Researcher: One aspartate stands out on our target, a bacterial BON domain-containing protein: it sits on a helix and meets a tyrosine, an arginine and a leucine of the starting nanobody.

The target is: MNSEIRMIAPFENESEVVKVDGLTVENRTDRVSIYGSVDLTLDRAGLLAARALKANVDAIVDSMEQRKDLPERIQLAPGKTVDNPFGSESN

The starting binder is: EVQLVESGGGVVQPGGSLRLSCVASRIIFEFSNMAWYRQTPGNQRDWLATIAVDGSAVYADSVKGRFTVSRDNAKNTVYLQMNSLRPEDTALYYCRDLTTRYWGQGTLVTVSS

Structure prediction before any mutation:
């Protein structure tokens, strides 16, 4: 009788990893990485996966919206810039 | 319109317990993930816990082990059980519906020495 939904506490640690079917959700203090793929099939199993994904995304958005000083962008490790659609890499 | 009403706040001595309730209306509660926050004057709201539709929950480190969130989908209610209360837990406590992003009005908890 285990909980079916595993959630991260977004941006609260550097180590938490949960899986939603074929997706991996990796927590860090400055970002959450979501990678892989999932088919959200139109059945009970797909609904459970969709609910798990929704729970994690809801928590992420809520955490970000409550941040008083959310910057336009942050600097990331070399090799990729995370930005709004028109931003550019720096430093 | 969506309405969230917190209750159960009050005055309690350090080490005491309270159970807060948040009753939701006009949402499909069984499909909504919910969160609890608290706020002291002059500060931003601090996240405490999030509860998913199936009752799974995550907690802020500051309350882990002392606070427990639960939900009763039949009553459209989410609860926050607060144990081992400390003076720094004194705050206005809010629930939030993460689907519609509405806030409740808050319920005041005072932990007095």
């Amino acid at each position: 009788m285990n909980s079916e939904i595993r959630m991260i506490a977004p941006f609260e640690n550097e180590s938490e990893v949960v899986k939603v079917d074929g997706l991996t959700v990796e927590n860090r203090t400055d970002r959450v990485s979501i990678y892989g793929s999932v088919d959200l099939t139109l059945d009970r199993a797909g609904l459970l996966a969709a609910r798990a994904l929704k729970a994690n995304v809801d928590a992420i958005v809520d955490s970000m919206e409550q941040r008083k000083d959310l910057p336009e962008r942050i600097q990331l490790a070399p090799g990729k810039t995370v930005d709004n659609p028109f931003g550019s890499e720096s430093n | 319109e969506v309405q969230l009403v917190e209750s159960g706040g009050g005055v309690v001595q350090p080490g005491g317990s309270l159970r807060l309730s948040c009753v939701a209306s006009r949402i499909i509660f069984e499909f909504s993930n919910m969160a609890w926050y608290r706020q002291t004057p002059g500060n931003q709201r601090d996240w405490l816990a999030t509860i998913a539709v199936d009752g799974s929950a995550v907690y802020a480190d500051s309350v882990k082990g002392r606070f427990t969130v639960s939900r009763d989908n039949a009553k459209n209610t989410v609860y926050l059980q607060m144990n081992s209360l400390r003076p720094e837990d004194t705050a206005l406590y809010y629930c939030r519906d993460l689907t519609t992003r509405y806030w409740g009005q808050g319920t005041l908890v005072t932990v007095s020495s």

Modeller: That is the target's D62, numbering each chain sequentially rather than by an antibody scheme. The binder's CDR3 lies against that helix, while CDR2 reaches a loop carrying the target's I5 and M7. All structures and binding outcomes here are computed, not measured.

Researcher: How does the binder replacement D54Y, in CDR2, affect recognition of the target?

Modeller: Predicted recognition suffers badly. The aspartate packs against the target's I5 and hydrogen-bonds to its backbone. With tyrosine, no reliable pose emerges, suggesting that a bulky ring cannot stand in for that short hydrogen-bond acceptor.

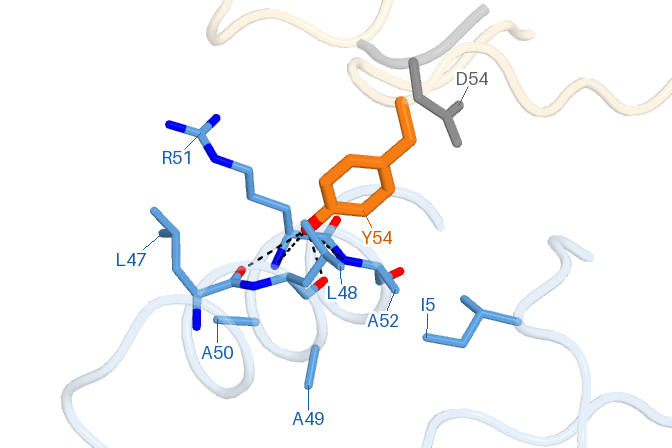
D54Y near the target's I5 and R51, with the old side chain gray, the new one orange and target residues blue. Only one of the repeated predictions is pictured each time, with dashes for its possible hydrogen bonds; the discussion ignores those that don't recur across predictions.

Researcher: What happens to binding with S56G, in the same loop?

Modeller: Binding probably improves, making this the current lead. Serine hydrogen-bonds to the target's I5 backbone, whereas glycine only grazes E4, I5 and M7. However, the binder's Q44 and T50 gain contacts with the target's K68 and M7, respectively. Removing the side chain may let the binder settle closer.

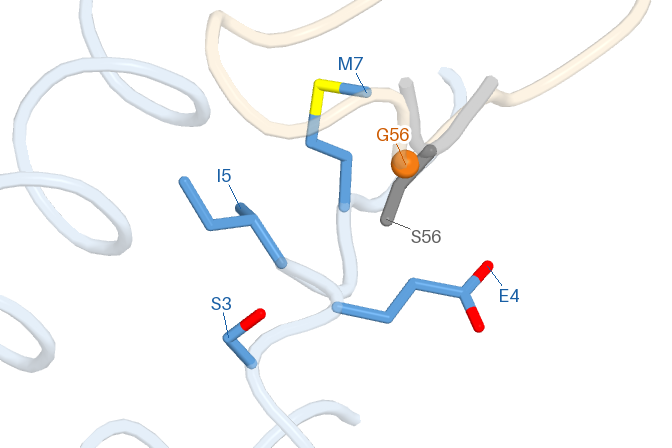
S56G beside the target's E4, I5 and M7.

Researcher: Does D54Q damage the interface of that lead?

Modeller: Yes, binding likely suffers. Aspartate here hydrogen-bonds to the backbone of the target's E4 and I5. The longer glutamine bonds to the target's R51 instead, and the binder's T99 loses its bond to the target's K54. That appears a poor exchange.

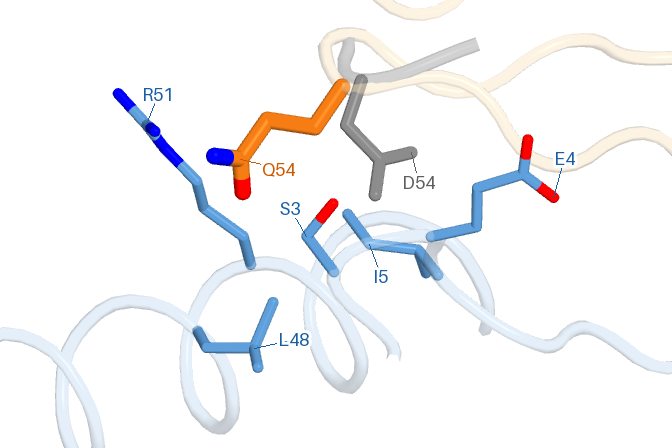
D54Q with the target's E4, I5 and R51.

Researcher: What's the likely effect of L98R, in CDR3?

Modeller: Likely a large loss in binding. Leucine packs against the target's D58 and D62. Arginine might seem a natural partner for those acids, yet it yields no convincing complex. Fit may matter more than charge here.

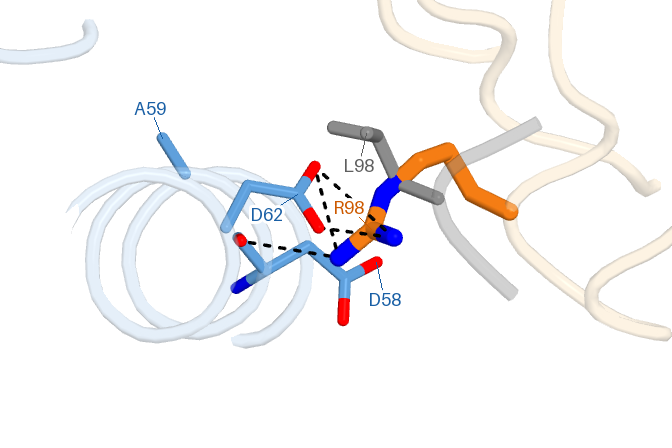
L98R facing the target's D58, A59 and D62.

Researcher: Will I51P, in CDR2, let the binder engage more strongly?

Modeller: No, much less strongly in the prediction. Isoleucine only brushes the target's M7, but proline leaves no dependable pose. It removes a backbone NH and restricts the chain, so it may distort the strand supporting CDR2.

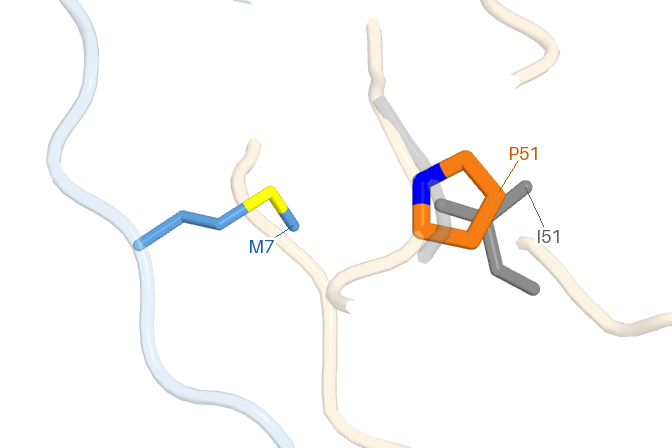
I51P laid onto the earlier design's pose, near the target's M7.

Researcher: Does D54F give the target a stronger partner than the current lead?

Modeller: No, a far weaker one is predicted. Phenylalanine packs against the target's I5 and R51 but cannot make aspartate's hydrogen bonds to the backbone. The binder's A52 also loses the target's M7, although its W47 gains E12. Hydrophobic contact apparently cannot replace those bonds.

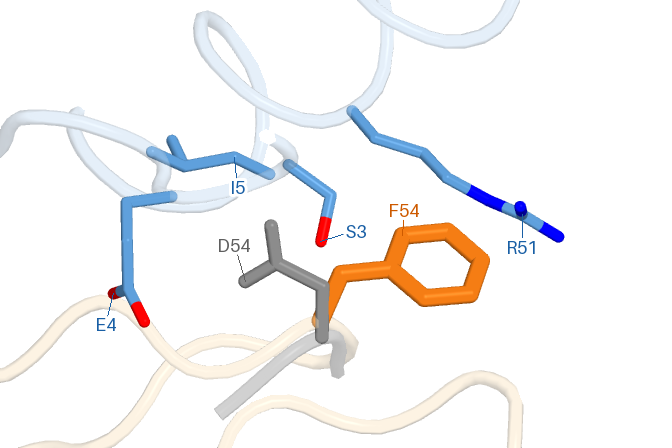
D54F with the target's E4, I5 and R51.

Researcher: How does R101N, in CDR3, affect recognition?

Modeller: Modelled recognition falls sharply. Arginine packs against the target's E65 and forms a salt bridge with it. Asparagine is shorter and neutral, and the pose becomes uncertain, suggesting that this contact needs reach, positive charge or both.

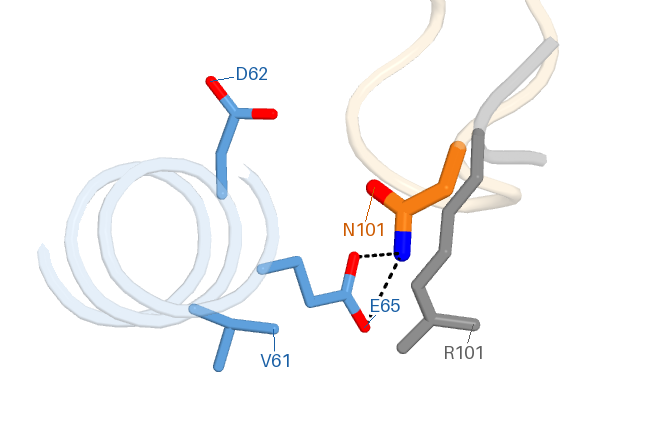
R101N near the target's D62 and E65.

Researcher: What happens when the binder carries L98A?

Modeller: Binding probably deteriorates severely, with no trustworthy pose. Alanine likely falls short of the target's D58 and D62, where leucine rests. Even acidic residues offer carbon atoms to pack against, and losing that packing could leave a gap.

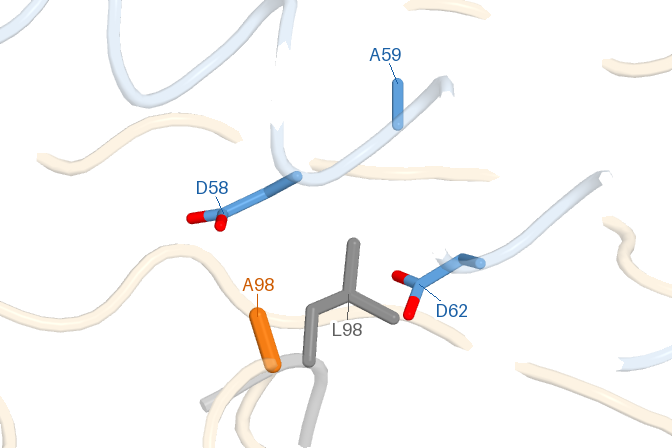
L98A opposite the target's D58, A59 and D62.

Researcher: Does G56L damage the interface?

Modeller: Yes, binding likely suffers greatly. Glycine just skims the target's E4, I5 and M7, and with leucine the complex cannot be placed confidently. Since glycine also outperforms serine, this turn seems to need minimal bulk or glycine's backbone freedom.

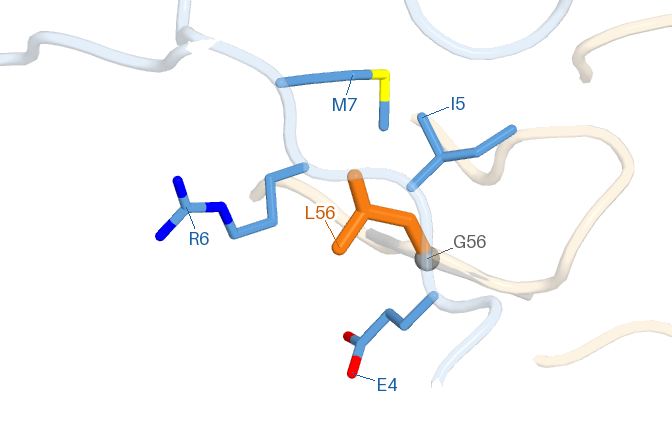
G56L laid onto the earlier design's pose, beside the target's E4, I5 and M7.

Researcher: What's the likely effect of D54G?

Modeller: Likely a large loss. Aspartate's bonds to the backbone of the target's E4 and I5 disappear, and glycine makes no lasting contact. Avoiding bulk is evidently not enough here; the carboxylate itself seems to matter.

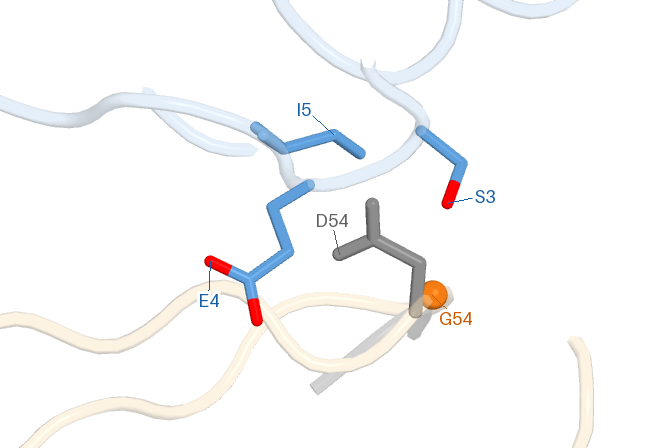
D54G beside the target's S3, E4 and I5.

Researcher: Will D54E let the binder engage more strongly?

Modeller: No, less strongly, by prediction. Glutamate keeps the charge, packs against the target's I5 and forms a salt bridge with its R51, but gives up the backbone bonds. One extra methylene seems to carry the carboxylate past its best position.

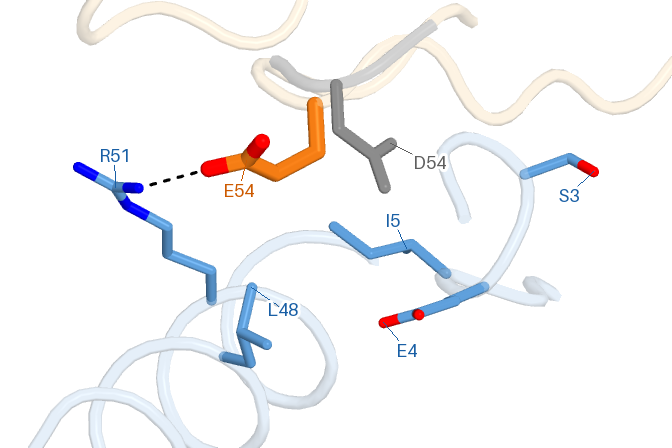
D54E with the target's E4, I5 and R51.

Researcher: Does A35D, in CDR1, give the target a stronger partner?

Modeller: No, a much weaker one is expected. Alanine lightly touches the target's D62, and aspartate produces no credible pose. It probably crowds a negative charge against another.

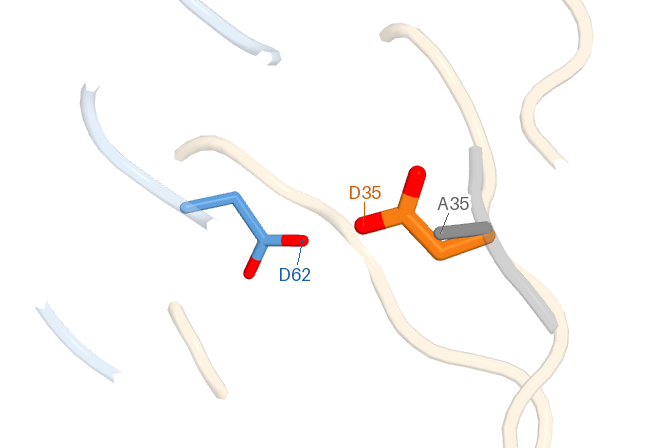
A35D laid onto the earlier design's pose, near the target's D62.

Researcher: How does I28D, also in CDR1, affect recognition?

Modeller: Predicted recognition improves, and this becomes the current lead, keeping S56G. Neither residue makes steady contact with the target, and the binder's R96 even loses its salt bridge to the target's E65. The contacts do not explain the gain.

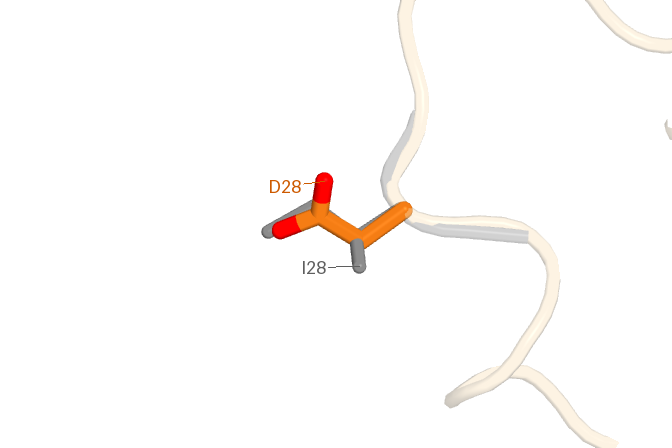
I28D, with no target residue close enough to be drawn.

Researcher: What happens to binding with V58A, in CDR2?

Modeller: Binding probably stays level, so the lead keeps valine. Valine packs against the target's M7, I8 and A9, while alanine retains only M7. The other two contacts seem to contribute little.

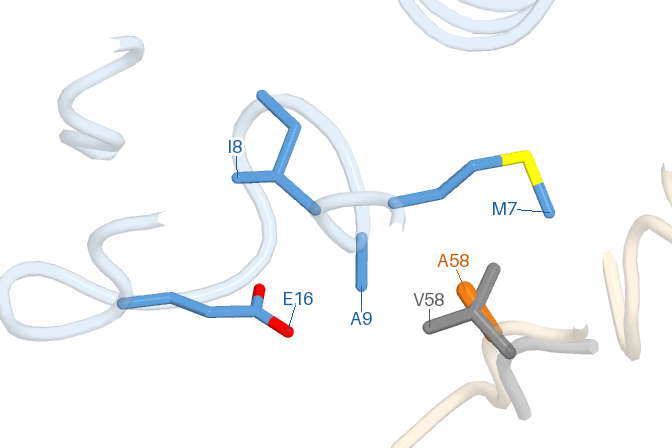
V58A against the target's M7, I8 and A9.

Researcher: Does N33D, in CDR1, damage the interface?

Modeller: Yes, likely severely. Asparagine packs against the target's A55 and hydrogen-bonds to its D58; with aspartate, no pose is convincing. The shapes are similar, but a hydrogen-bond donor becomes a negative charge that probably repels the target's acid.

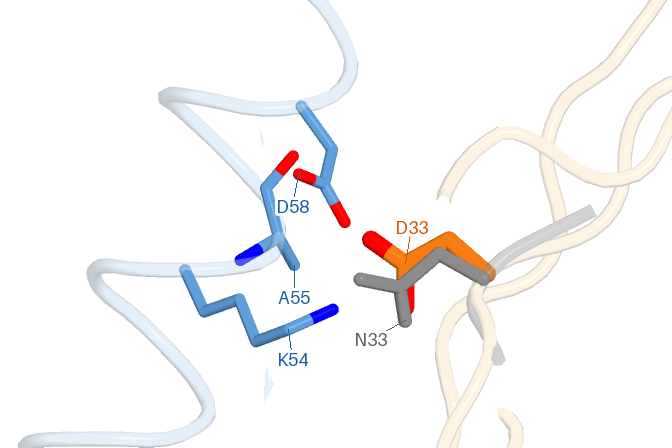
N33D laid onto the earlier design's pose, near the target's A55 and D58.

Researcher: What's the likely effect of D54E now that the lead carries I28D?

Modeller: Likely a large loss. In this lead, aspartate bonds to the target's S3 as well as the E4 and I5 backbone. Glutamate again trades these for a salt bridge with the target's R51, and the binder's G56 loses its backbone bond to S3. The binder's R96 regains the target's E65, apparently without compensating.

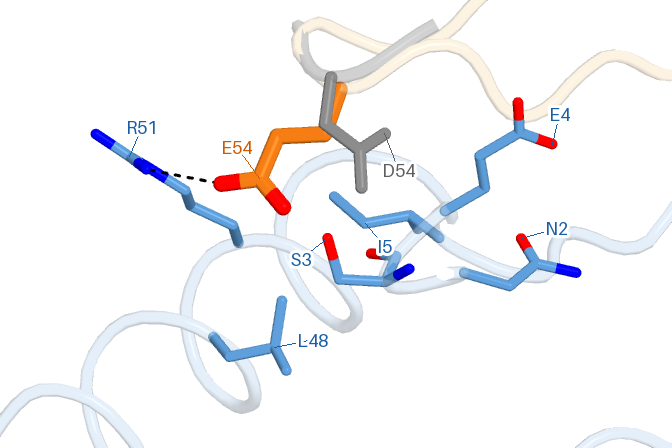
D54E with the target's S3, E4, I5 and R51.

Researcher: Will L98Y let the binder engage more strongly?

Modeller: No, far less strongly in the model, with no reliable placement. Tyrosine's broad, rigid ring may not fit where leucine lies against the target's D58 and D62.

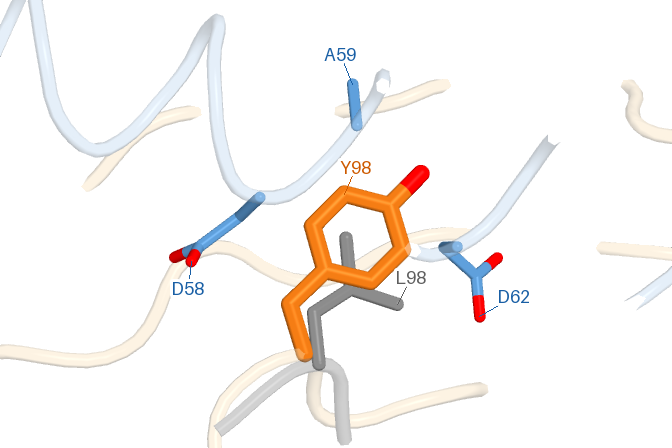
L98Y facing the target's D58, A59 and D62.

Researcher: Does V58L give the target a stronger partner?

Modeller: No, a far weaker one is predicted. Leucine touches the same target residues as valine: M7, I8 and A9. The binder's D54 stops packing against the target's S3, while its R96 regains E65. Since alanine is tolerated, extra bulk may shift CDR2, though these small changes hardly explain so large a loss.

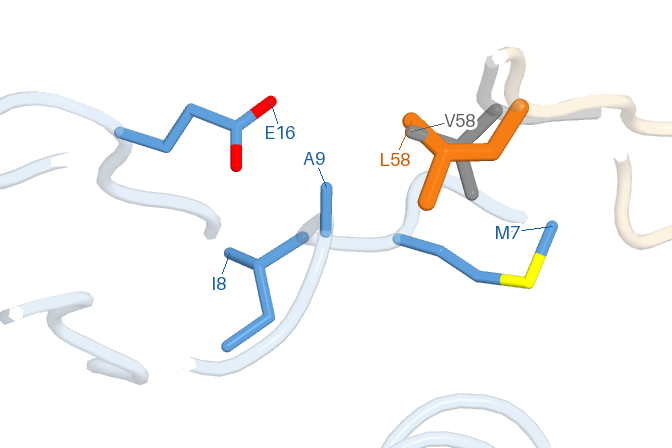
V58L against the target's M7, I8 and A9.

Researcher: How does L98I affect recognition?

Modeller: Predicted recognition improves, and the replacement is kept. Isoleucine preserves packing against the target's D58 and D62 and adds A59. The binder's T99 gains a hydrogen bond to the target's D58, while its Y37 loses packing against D62. Branching nearer the backbone seems to seat the same volume better against the helix.

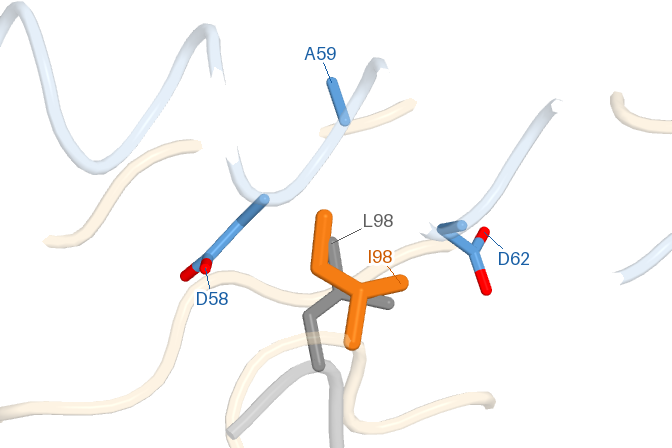
L98I against the target's D58, A59 and D62.

Researcher: Which design is best overall?

Modeller: The one combining S56G, I28D and L98I. Its interface is modelled confidently, and its predicted binding is far better than the starting design's.

Its sequence is: EVQLVESGGGVVQPGGSLRLSCVASRIDFEFSNMAWYRQTPGNQRDWLATIAVDGGAVYADSVKGRFTVSRDNAKNTVYLQMNSLRPEDTALYYCRDITTRYWGQGTLVTVSS

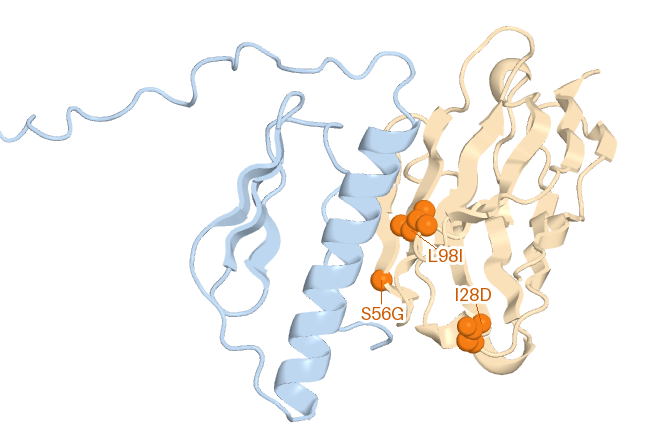
The final complex, with the target pale blue, the binder pale orange and side chains that differ from the start as orange spheres.

Researcher: So what does this target want from a binder?

Modeller: The predictions favor a grip on two surfaces. At the target's S3 to I5 loop, they favor aspartate at binder position 54, short enough to hydrogen-bond to the backbone, with glycine at 56 and nothing larger than valine at 58. Longer side chains at 54 reach the target's R51 but fare worse.

Along the target's acidic helix, they favor a medium-sized aliphatic residue at binder position 98, preferably isoleucine, rather than alanine, arginine or tyrosine. Around it, the binder's N33 and T99 hydrogen-bond to the target's D58, its Y37 and R96 engage D62, and its R101 pairs with E65, though of these only N33 and R101 are tested by replacement.

Away from the interface, aspartate at binder position 28 is favored for unclear reasons. The predictions argue against proline at 51 and against acids at 33 or 35, where the binder faces the target's own negative charges.